# Antibody edits against a core-binding domain protein

The target is a core-binding (CB) domain-containing protein from Hyphomicrobiales.

Target sequence: MNQLATLSIYPAPVLVTAAGERAAYRFLEFFTAQIRNPNTRRAYAEAVGDFCSWMEARGLPSIAAVGSIHIAAYVEELGHTHSAPTVKQRLAAIRMMFN

Starting antibody Fv, numbered sequentially along each chain: VH: QVQLQQSGADLVRPGASVKLSCTASGFTFIFLLIHWVKQRPEQGLEWIGRILIALNVAKYAPKFQDKATLTADTSSNTAYLQLSSLTSEDTAVYYCGRLPVSSSWGQGTTLTVSS VL: DIVMTQSQKLMSTSVGDRVSITCKASQIVDDPVAWYQQKPGQSPKPLIYLASNRDTGVPDRFTGSGSGTDFTLTINNVQSDDLADYFCLQSYQEPNTFGAGTKLELK

The two are predicted to dock like this:
Amino acid sequence: MNQLATLSIYPAPVLVTAAGERAAYRFLEFFTAQIRNPNTRRAYAEAVGDFCSWMEARGLPSIAAVGSIHIAAYVEELGHTHSAPTVKQRLAAIRMMFN
Amino acid sequence: QVQLQQSGADLVRPGASVKLSCTASGFTFIFLLIHWVKQRPEQGLEWIGRILIALNVAKYAPKFQDKATLTADTSSNTAYLQLSSLTSEDTAVYYCGRLPVSSSWGQGTTLTVSS
Amino acid sequence: DIVMTQSQKLMSTSVGDRVSITCKASQIVDDPVAWYQQKPGQSPKPLIYLASNRDTGVPDRFTGSGSGTDFTLTINNVQSDDLADYFCLQSYQEPNTFGAGTKLELK
Repeated sequence: MNQLATLSIYPAPVLVTAAGERAAYRFLEFFTAQIRNPNTRRAYAEAVGDFCSWMEARGLPSIAAVGSIHIAAYVEELGHTHSAPTVKQRLAAIRMMFN
Repeated sequence: QVQLQQSGADLVRPGASVKLSCTASGFTFIFLLIHWVKQRPEQGLEWIGRILIALNVAKYAPKFQDKATLTADTSSNTAYLQLSSLTSEDTAVYYCGRLPVSSSWGQGTTLTVSS
Repeated sequence: DIVMTQSQKLMSTSVGDRVSITCKASQIVDDPVAWYQQKPGQSPKPLIYLASNRDTGVPDRFTGSGSGTDFTLTINNVQSDDLADYFCLQSYQEPNTFGAGTKLELK
């Protein structure tokens, strides 16, 4: 059995999550350990949920597929529908996903 | 490939509550959004809301905010839809799914609310 | 809420025809418009995402087009297997909303 055939038997989720799993783990660590205010925690969770919904709508399969151009597009879109303080808060939450 | 398995059909009385389940398999632990959709034959498809399982954070369509509660169990990778104060209008097929691209839809759960 | 209007509830066609199913949004949406096919007793199946991209395994006789408020699903060379309900979905903003559906049947 050659090395390519061996790689092809691994589940796709394992291959997709190598970088994204690390980022998700860091976010969960920050979320549980550092954000002690319940209202702040809820605001960050909502921002992450909203960004994940935006990613899904644009066909981005995981956090690992997100680049700077996607974040710039999201921020531009938020600026059309949200106040500058809200955009800033949401961007802060998103940056924690990619730390 | 994410596969979604929903709980079986249910028959309940008006006024009761019910909790429907949707279990994801495959590698989807972190940042998986599960959407819930209601379908009645004459009413089409209605988006109820979605939940990010890892953080147990949900968002609802306004018409379902007082009817539906979305929760999640990260250890079993399961999303739940609880419906309260059931009436005949809640008789429907309920789907869980990933939307909109390459979507994995559960097989649907038929809920019948009857006296 | 963004209303997605499919003006034709029922369309009659013949095998081999070209059919266009329309969906109009009540306000401008970007590209996150999808099309689904549903047959009796089955879950909806994805056809088109981002207005014009075919999902994996979808025959090339299905094409999506449009932008802004006007979206179209075109089925070329209709086959008997294509007789089903077709729904559009916008996911530009939450709540996500579906069109009411268009049933495609034989004349």

All structures here are modelled, and all effects on binding are predicted from them rather than measured.

## The heavy-chain loops and the light-chain edge

What follows from changing heavy-chain leucine 52 to arginine, heavy-chain leucine 99 to phenylalanine and light-chain proline 32 to arginine?

Prediction: The variant is computed to be strongly unfavorable, so the starting design stays. Heavy-chain Leu52 rests on target Val48 and Cys52, while the other two positions only graze the target. The variant cannot be placed reliably. Burying a charge against nonpolar residues is a plausible cause, though no edit is isolated.

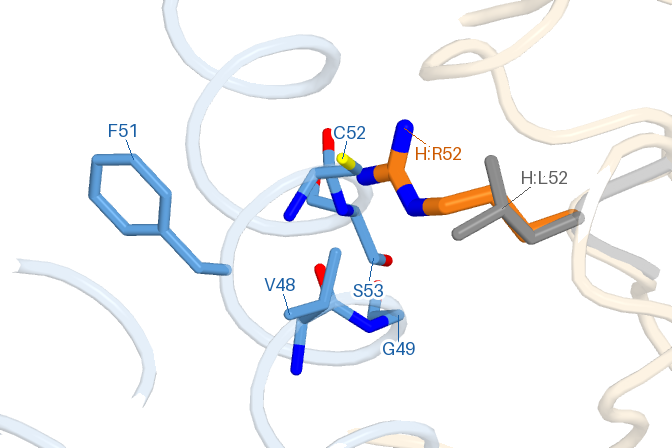
Heavy-chain leucine 52 to arginine, overlaid on the earlier pose near target Val48 and Cys52, with the old side chain gray, the new one orange and the target blue. The close-ups each come from a single predicted structure, whose polar contacts are dashed; the text goes by what most predictions agree on, which may be fewer bonds.

What about heavy-chain isoleucine 30 to proline, in CDR-H1?

Prediction: This edit is computed to be neutral and is not kept. Isoleucine touches target Ala24 and Leu28, whereas proline meets Tyr25. The pose shifts, and the hydrogen bond from heavy-chain His35 to target Glu56 is among the contacts lost, at no apparent net cost.

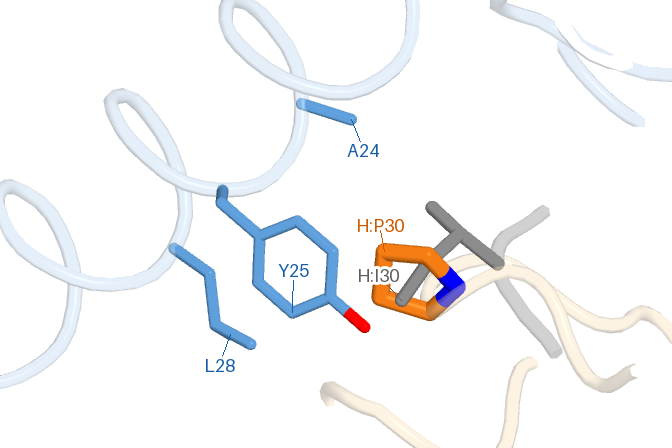
Heavy-chain isoleucine 30 to proline, beside target Ala24, Tyr25 and Leu28.

How do heavy-chain glycine 26 to threonine, leucine 33 to tyrosine and valine 101 to isoleucine fare together?

Prediction: They are computed to be very unfavorable and are dropped. Heavy-chain Leu33 lies against target Cys52, Ser53 and Glu56, and heavy-chain Val101 against target Gly59; the glycine has no stable partner. No dependable pose emerges, perhaps because tyrosine is too bulky for the leucine's place.

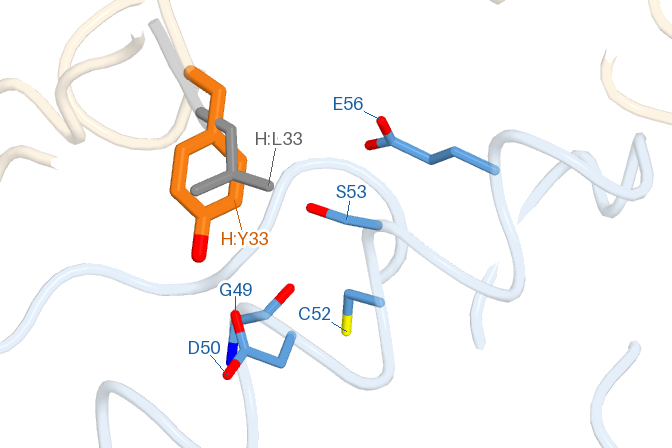
Heavy-chain leucine 33 to tyrosine, with target Cys52, Ser53 and Glu56.

What does light-chain proline 32 to leucine do in CDR-L1?

Prediction: The edit is computed to be favorable, giving the best design so far. Proline only brushes target Ala57 and Arg58, whereas leucine settles against Arg58, probably along its hydrocarbon stem. That seems to outweigh lost heavy-chain contacts, including the His35 hydrogen bond and the Lys59 salt bridge to target Asp50.

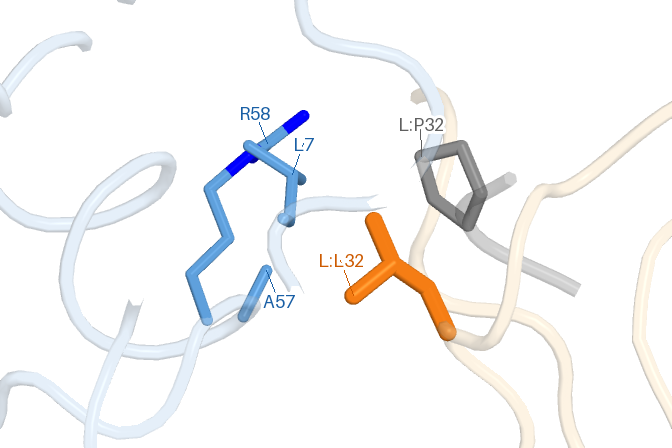
Light-chain proline 32 to leucine, near target Ala57 and Arg58.

With that leucine in place, what comes of heavy-chain serine 102 to phenylalanine plus light-chain aspartate 31 to asparagine?

Prediction: The pair is computed to be favorable, and both edits carry forward. In CDR-H3, phenylalanine leans on target Pro13, which serine hardly reached, and the heavy-chain His35 hydrogen bond returns. Light-chain position 31 makes no lasting contact either way, so the ring is the likelier contributor, though it is not tested alone.

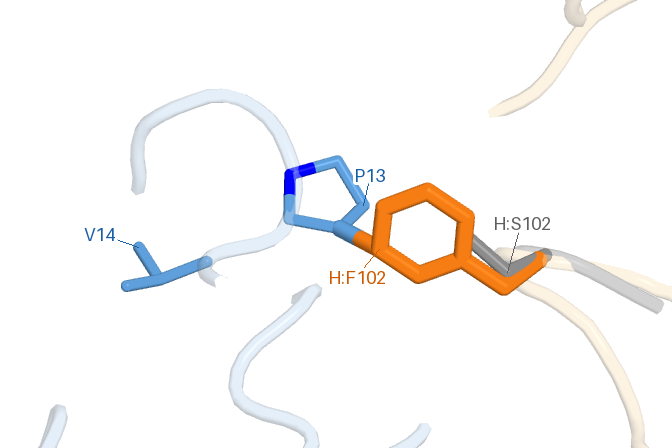
Heavy-chain serine 102 to phenylalanine, beside target Pro13 and Val14.

## Around heavy-chain position 29

What happens with heavy-chain phenylalanine 29 to histidine and proline 100 to leucine?

Prediction: Computed to be unfavorable, this variant is set aside. Position 29 trades target Val16 for Ser62, position 100 keeps target Glu56 and Ala57, and heavy-chain Leu33 loses target Cys52. Losing proline's rigidity may loosen CDR-H3, but either edit could be responsible.

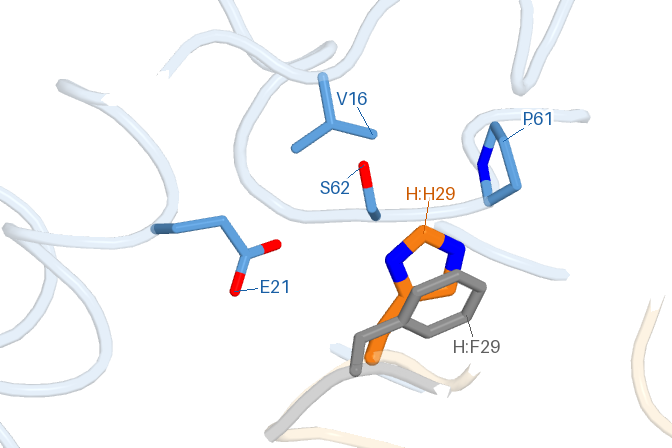
Heavy-chain phenylalanine 29 to histidine, with target Val16 and Ser62.

And heavy-chain phenylalanine 29 to aspartate, by itself?

Prediction: The computed effect is neutral, so phenylalanine stays. Aspartate gives up target Val16 but hydrogen-bonds to target Ser62 and the backbone of Ile63. These bonds may just repay the lost packing and the cost of stripping water from a carboxylate.

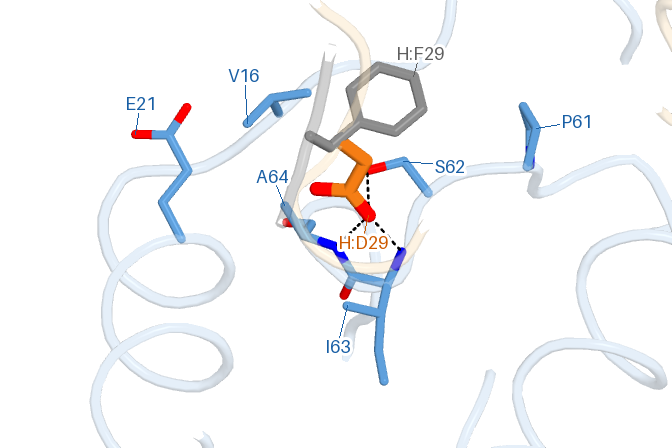
Heavy-chain phenylalanine 29 to aspartate, near target Val16, Ser62 and Ile63.

## CDR-H2 and the light-chain rim

How does the interface respond to heavy-chain leucine 55 to arginine?

Prediction: This single edit is computed to be strongly unfavorable and is discarded. Leucine nestles among target Phe27, Phe31, Ala45 and Val48; with arginine, the complex has no reliable pose. This hydrophobic patch presumably offers nothing to compensate a buried charge.

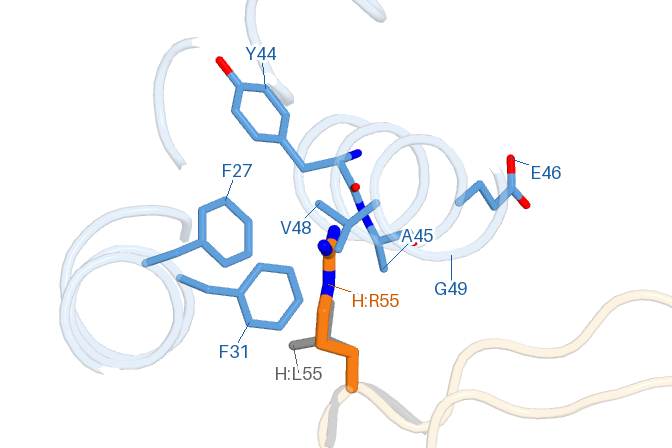
Heavy-chain leucine 55 to arginine, overlaid on the earlier pose among target Phe27, Phe31, Ala45 and Val48.

What is the effect of light-chain isoleucine 28 to methionine?

Prediction: It is computed to make little difference and is not adopted. Neither side chain engages the target steadily, which suggests this CDR-L1 position lies outside the working interface.

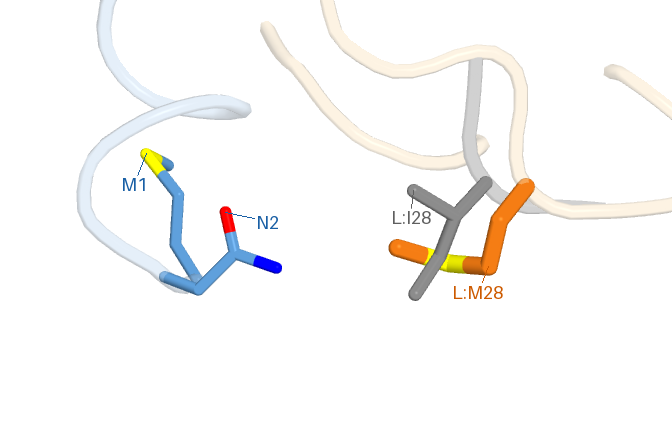
Light-chain isoleucine 28 to methionine, with target Met1 and Asn2.

What results from heavy-chain phenylalanine 27 to tyrosine, heavy-chain leucine 52 to phenylalanine and light-chain leucine 50 to methionine?

Prediction: The combination is computed to be unfavorable and is left behind. Heavy-chain position 27 has no stable contact before or after, and the methionine keeps target Arg58 while adding Ser8. The ring at position 52 exchanges target Cys52 for Gly49, and heavy-chain Leu55 loses target Val48, hinting at crowding in CDR-H2.

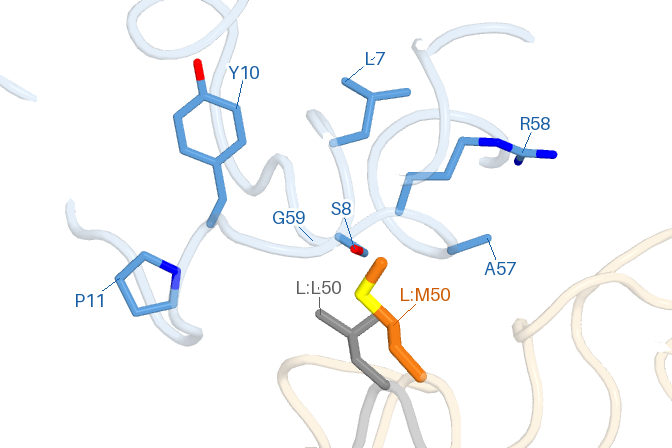
Light-chain leucine 50 to methionine, near target Ser8 and Arg58.

Where do heavy-chain leucine 52 to isoleucine, heavy-chain leucine 99 to proline and light-chain serine 91 to glycine lead?

Prediction: The variant is computed to be unfavorable, and the best design so far stands. Isoleucine trades target Val48 for Gly49, and heavy-chain Leu55 loses target Ala45, although heavy-chain Arg50 gains hydrogen bonds. The proline and glycine stay marginal to the interface but could alter their loops' shapes.

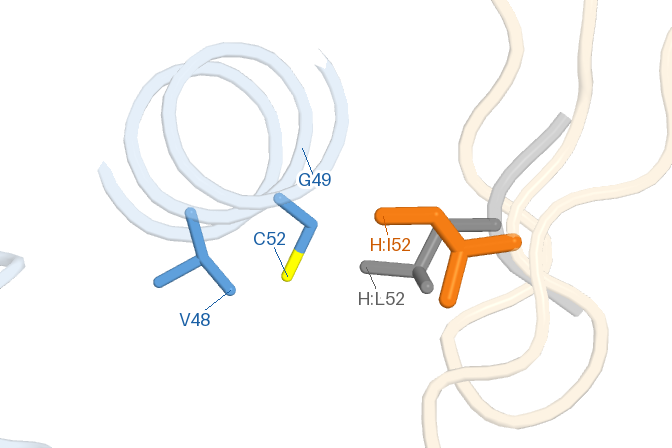
Heavy-chain leucine 52 to isoleucine, beside target Val48, Gly49 and Cys52.

What of heavy-chain alanine 54 to isoleucine, heavy-chain leucine 55 to lysine and light-chain tyrosine 49 to isoleucine?

Prediction: Together they are computed to be very unfavorable, and none is kept. The alanine skims target Leu28, the framework tyrosine touches target Pro13, and the leucine fills the hydrophobic patch. The variant has no trustworthy pose. Given the arginine result, the charge at position 55 is the leading suspect.

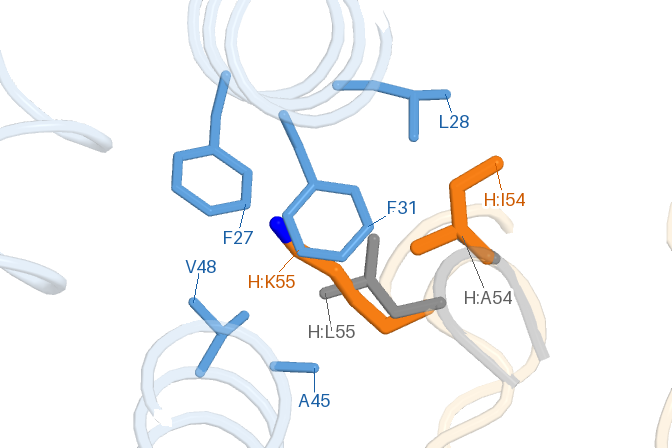
Heavy-chain leucine 55 to lysine and alanine 54 to isoleucine, overlaid on the earlier pose near target Phe27, Leu28 and Phe31.

How does heavy-chain leucine 52 to tyrosine fare alongside heavy-chain leucine 99 to lysine?

Prediction: This pair is computed to be strongly unfavorable and is rejected. Tyrosine retains target Val48 and Cys52, and lysine closes in on target Glu56. Elsewhere, heavy-chain Phe31 loses target Phe27, and heavy-chain Pro100 loses target Ala57. Larger side chains may displace their neighbors, but the contacts do not fully explain so large a penalty.

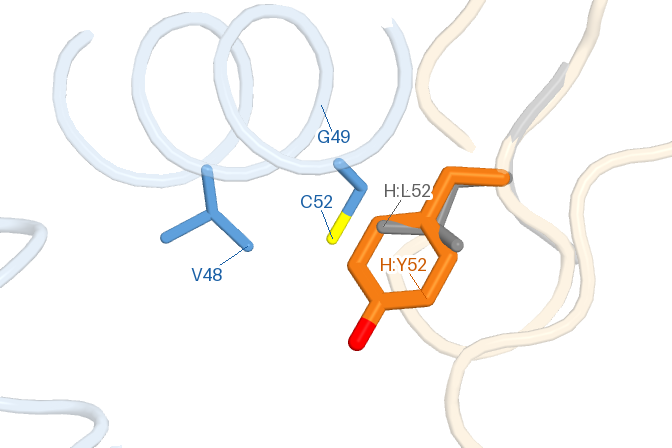
Heavy-chain leucine 52 to tyrosine, with target Val48, Gly49 and Cys52.

## CDR-H1 with the other contact loops

What follows from heavy-chain phenylalanine 29 to aspartate, heavy-chain alanine 54 to valine and light-chain tyrosine 92 to lysine?

Prediction: The variant is computed to be strongly favorable and becomes the best design so far. Aspartate leaves target Val16 for Ser62 and a hydrogen bond to the Ile63 backbone. Valine rests on target Ala24, where alanine only skimmed Leu28. Lysine sits near target Arg58, which tyrosine hardly touched, an apparently repulsive pairing. Since aspartate alone was neutral, the gain seems to need at least one other edit, plausibly the valine.

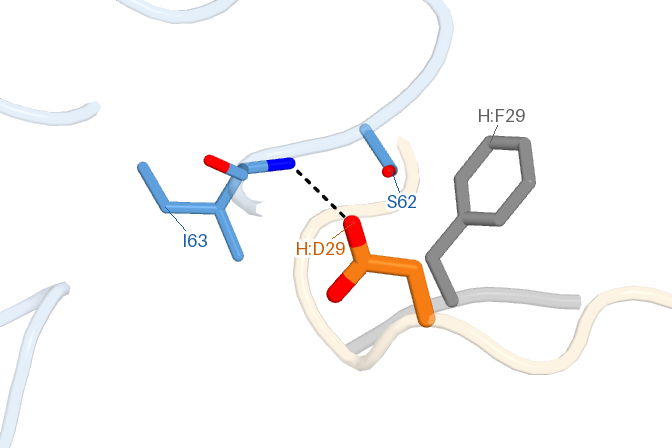
Heavy-chain phenylalanine 29 to aspartate near target Ser62 and Ile63, with the old binder overlaid on the new pose.

On this background, what do heavy-chain isoleucine 30 to proline and light-chain serine 91 to alanine do?

Prediction: Their computed effect is neutral, and neither carries forward. Proline holds target Ala23 and Ala24 but loses Phe27, while the new alanine meets target Ala57 more closely than serine did. Small gains and losses may cancel.

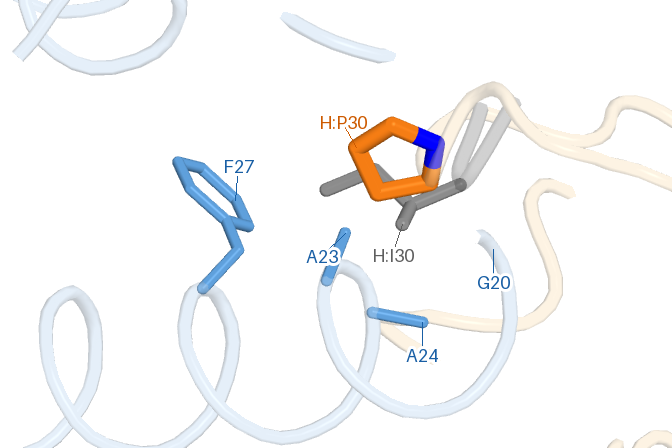
Heavy-chain isoleucine 30 to proline, beside target Ala23, Ala24 and Phe27.

What happens with heavy-chain leucine 33 to alanine and phenylalanine 102 to tyrosine?

Prediction: These edits are computed to be very unfavorable and are dropped. Alanine loses target Ser53 and scarcely reaches Glu56, while tyrosine keeps target Pro61 but loses Gly59. Heavy-chain Ile30, Phe31 and Leu52 also shed contacts. Shrinking the leucine may hollow out the interface, though the tyrosine could contribute.

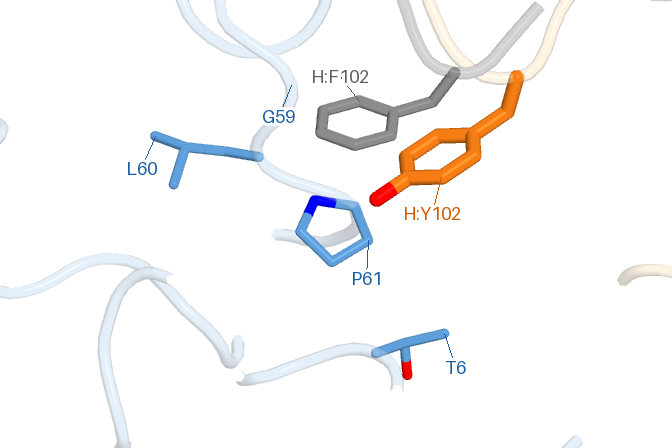
Heavy-chain phenylalanine 102 to tyrosine, near target Gly59 and Pro61.

## The whole interface

The best design overall carries heavy-chain Asp29, Val54 and Phe102 with light-chain Asn31, Leu32 and Lys92. It is computed to be far more favorable than the start, with a confidently modelled interface.

Final sequence: VH: QVQLQQSGADLVRPGASVKLSCTASGFTDIFLLIHWVKQRPEQGLEWIGRILIVLNVAKYAPKFQDKATLTADTSSNTAYLQLSSLTSEDTAVYYCGRLPVFSSWGQGTTLTVSS VL: DIVMTQSQKLMSTSVGDRVSITCKASQIVDNLVAWYQQKPGQSPKPLIYLASNRDTGVPDRFTGSGSGTDFTLTINNVQSDDLADYFCLQSKQEPNTFGAGTKLELK

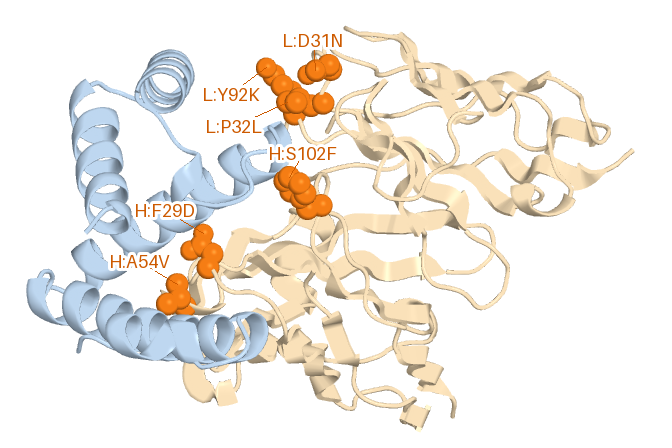
The final complex, with the target pale blue, the binder pale orange and the side chains that differ from the start as orange spheres.

The predictions favor a hydrophobic core of heavy-chain Phe31, Leu52 and Leu55 against target Phe27, Val48, Cys52 and their neighbors, with heavy-chain Leu33 alongside. Polar partners surround it: heavy-chain Arg50 and Lys59 pair with target Asp50, and heavy-chain His35 and Arg98 with target Glu56.

At the rim, they favor leucine at light-chain 32 against target Arg58. Phenylalanine at heavy-chain 102, valine at 54 and a hydrogen-bonding aspartate at 29 are favored only as parts of combinations. Heavy-chain 30 tolerates proline, and light-chain 28 tolerates methionine.

The clearest thing to avoid is a positive charge at heavy-chain 55. The predictions also favor keeping leucine at heavy-chain 33, 52 and 99: every variant replacing one is computed to be unfavorable, although each carries other edits too.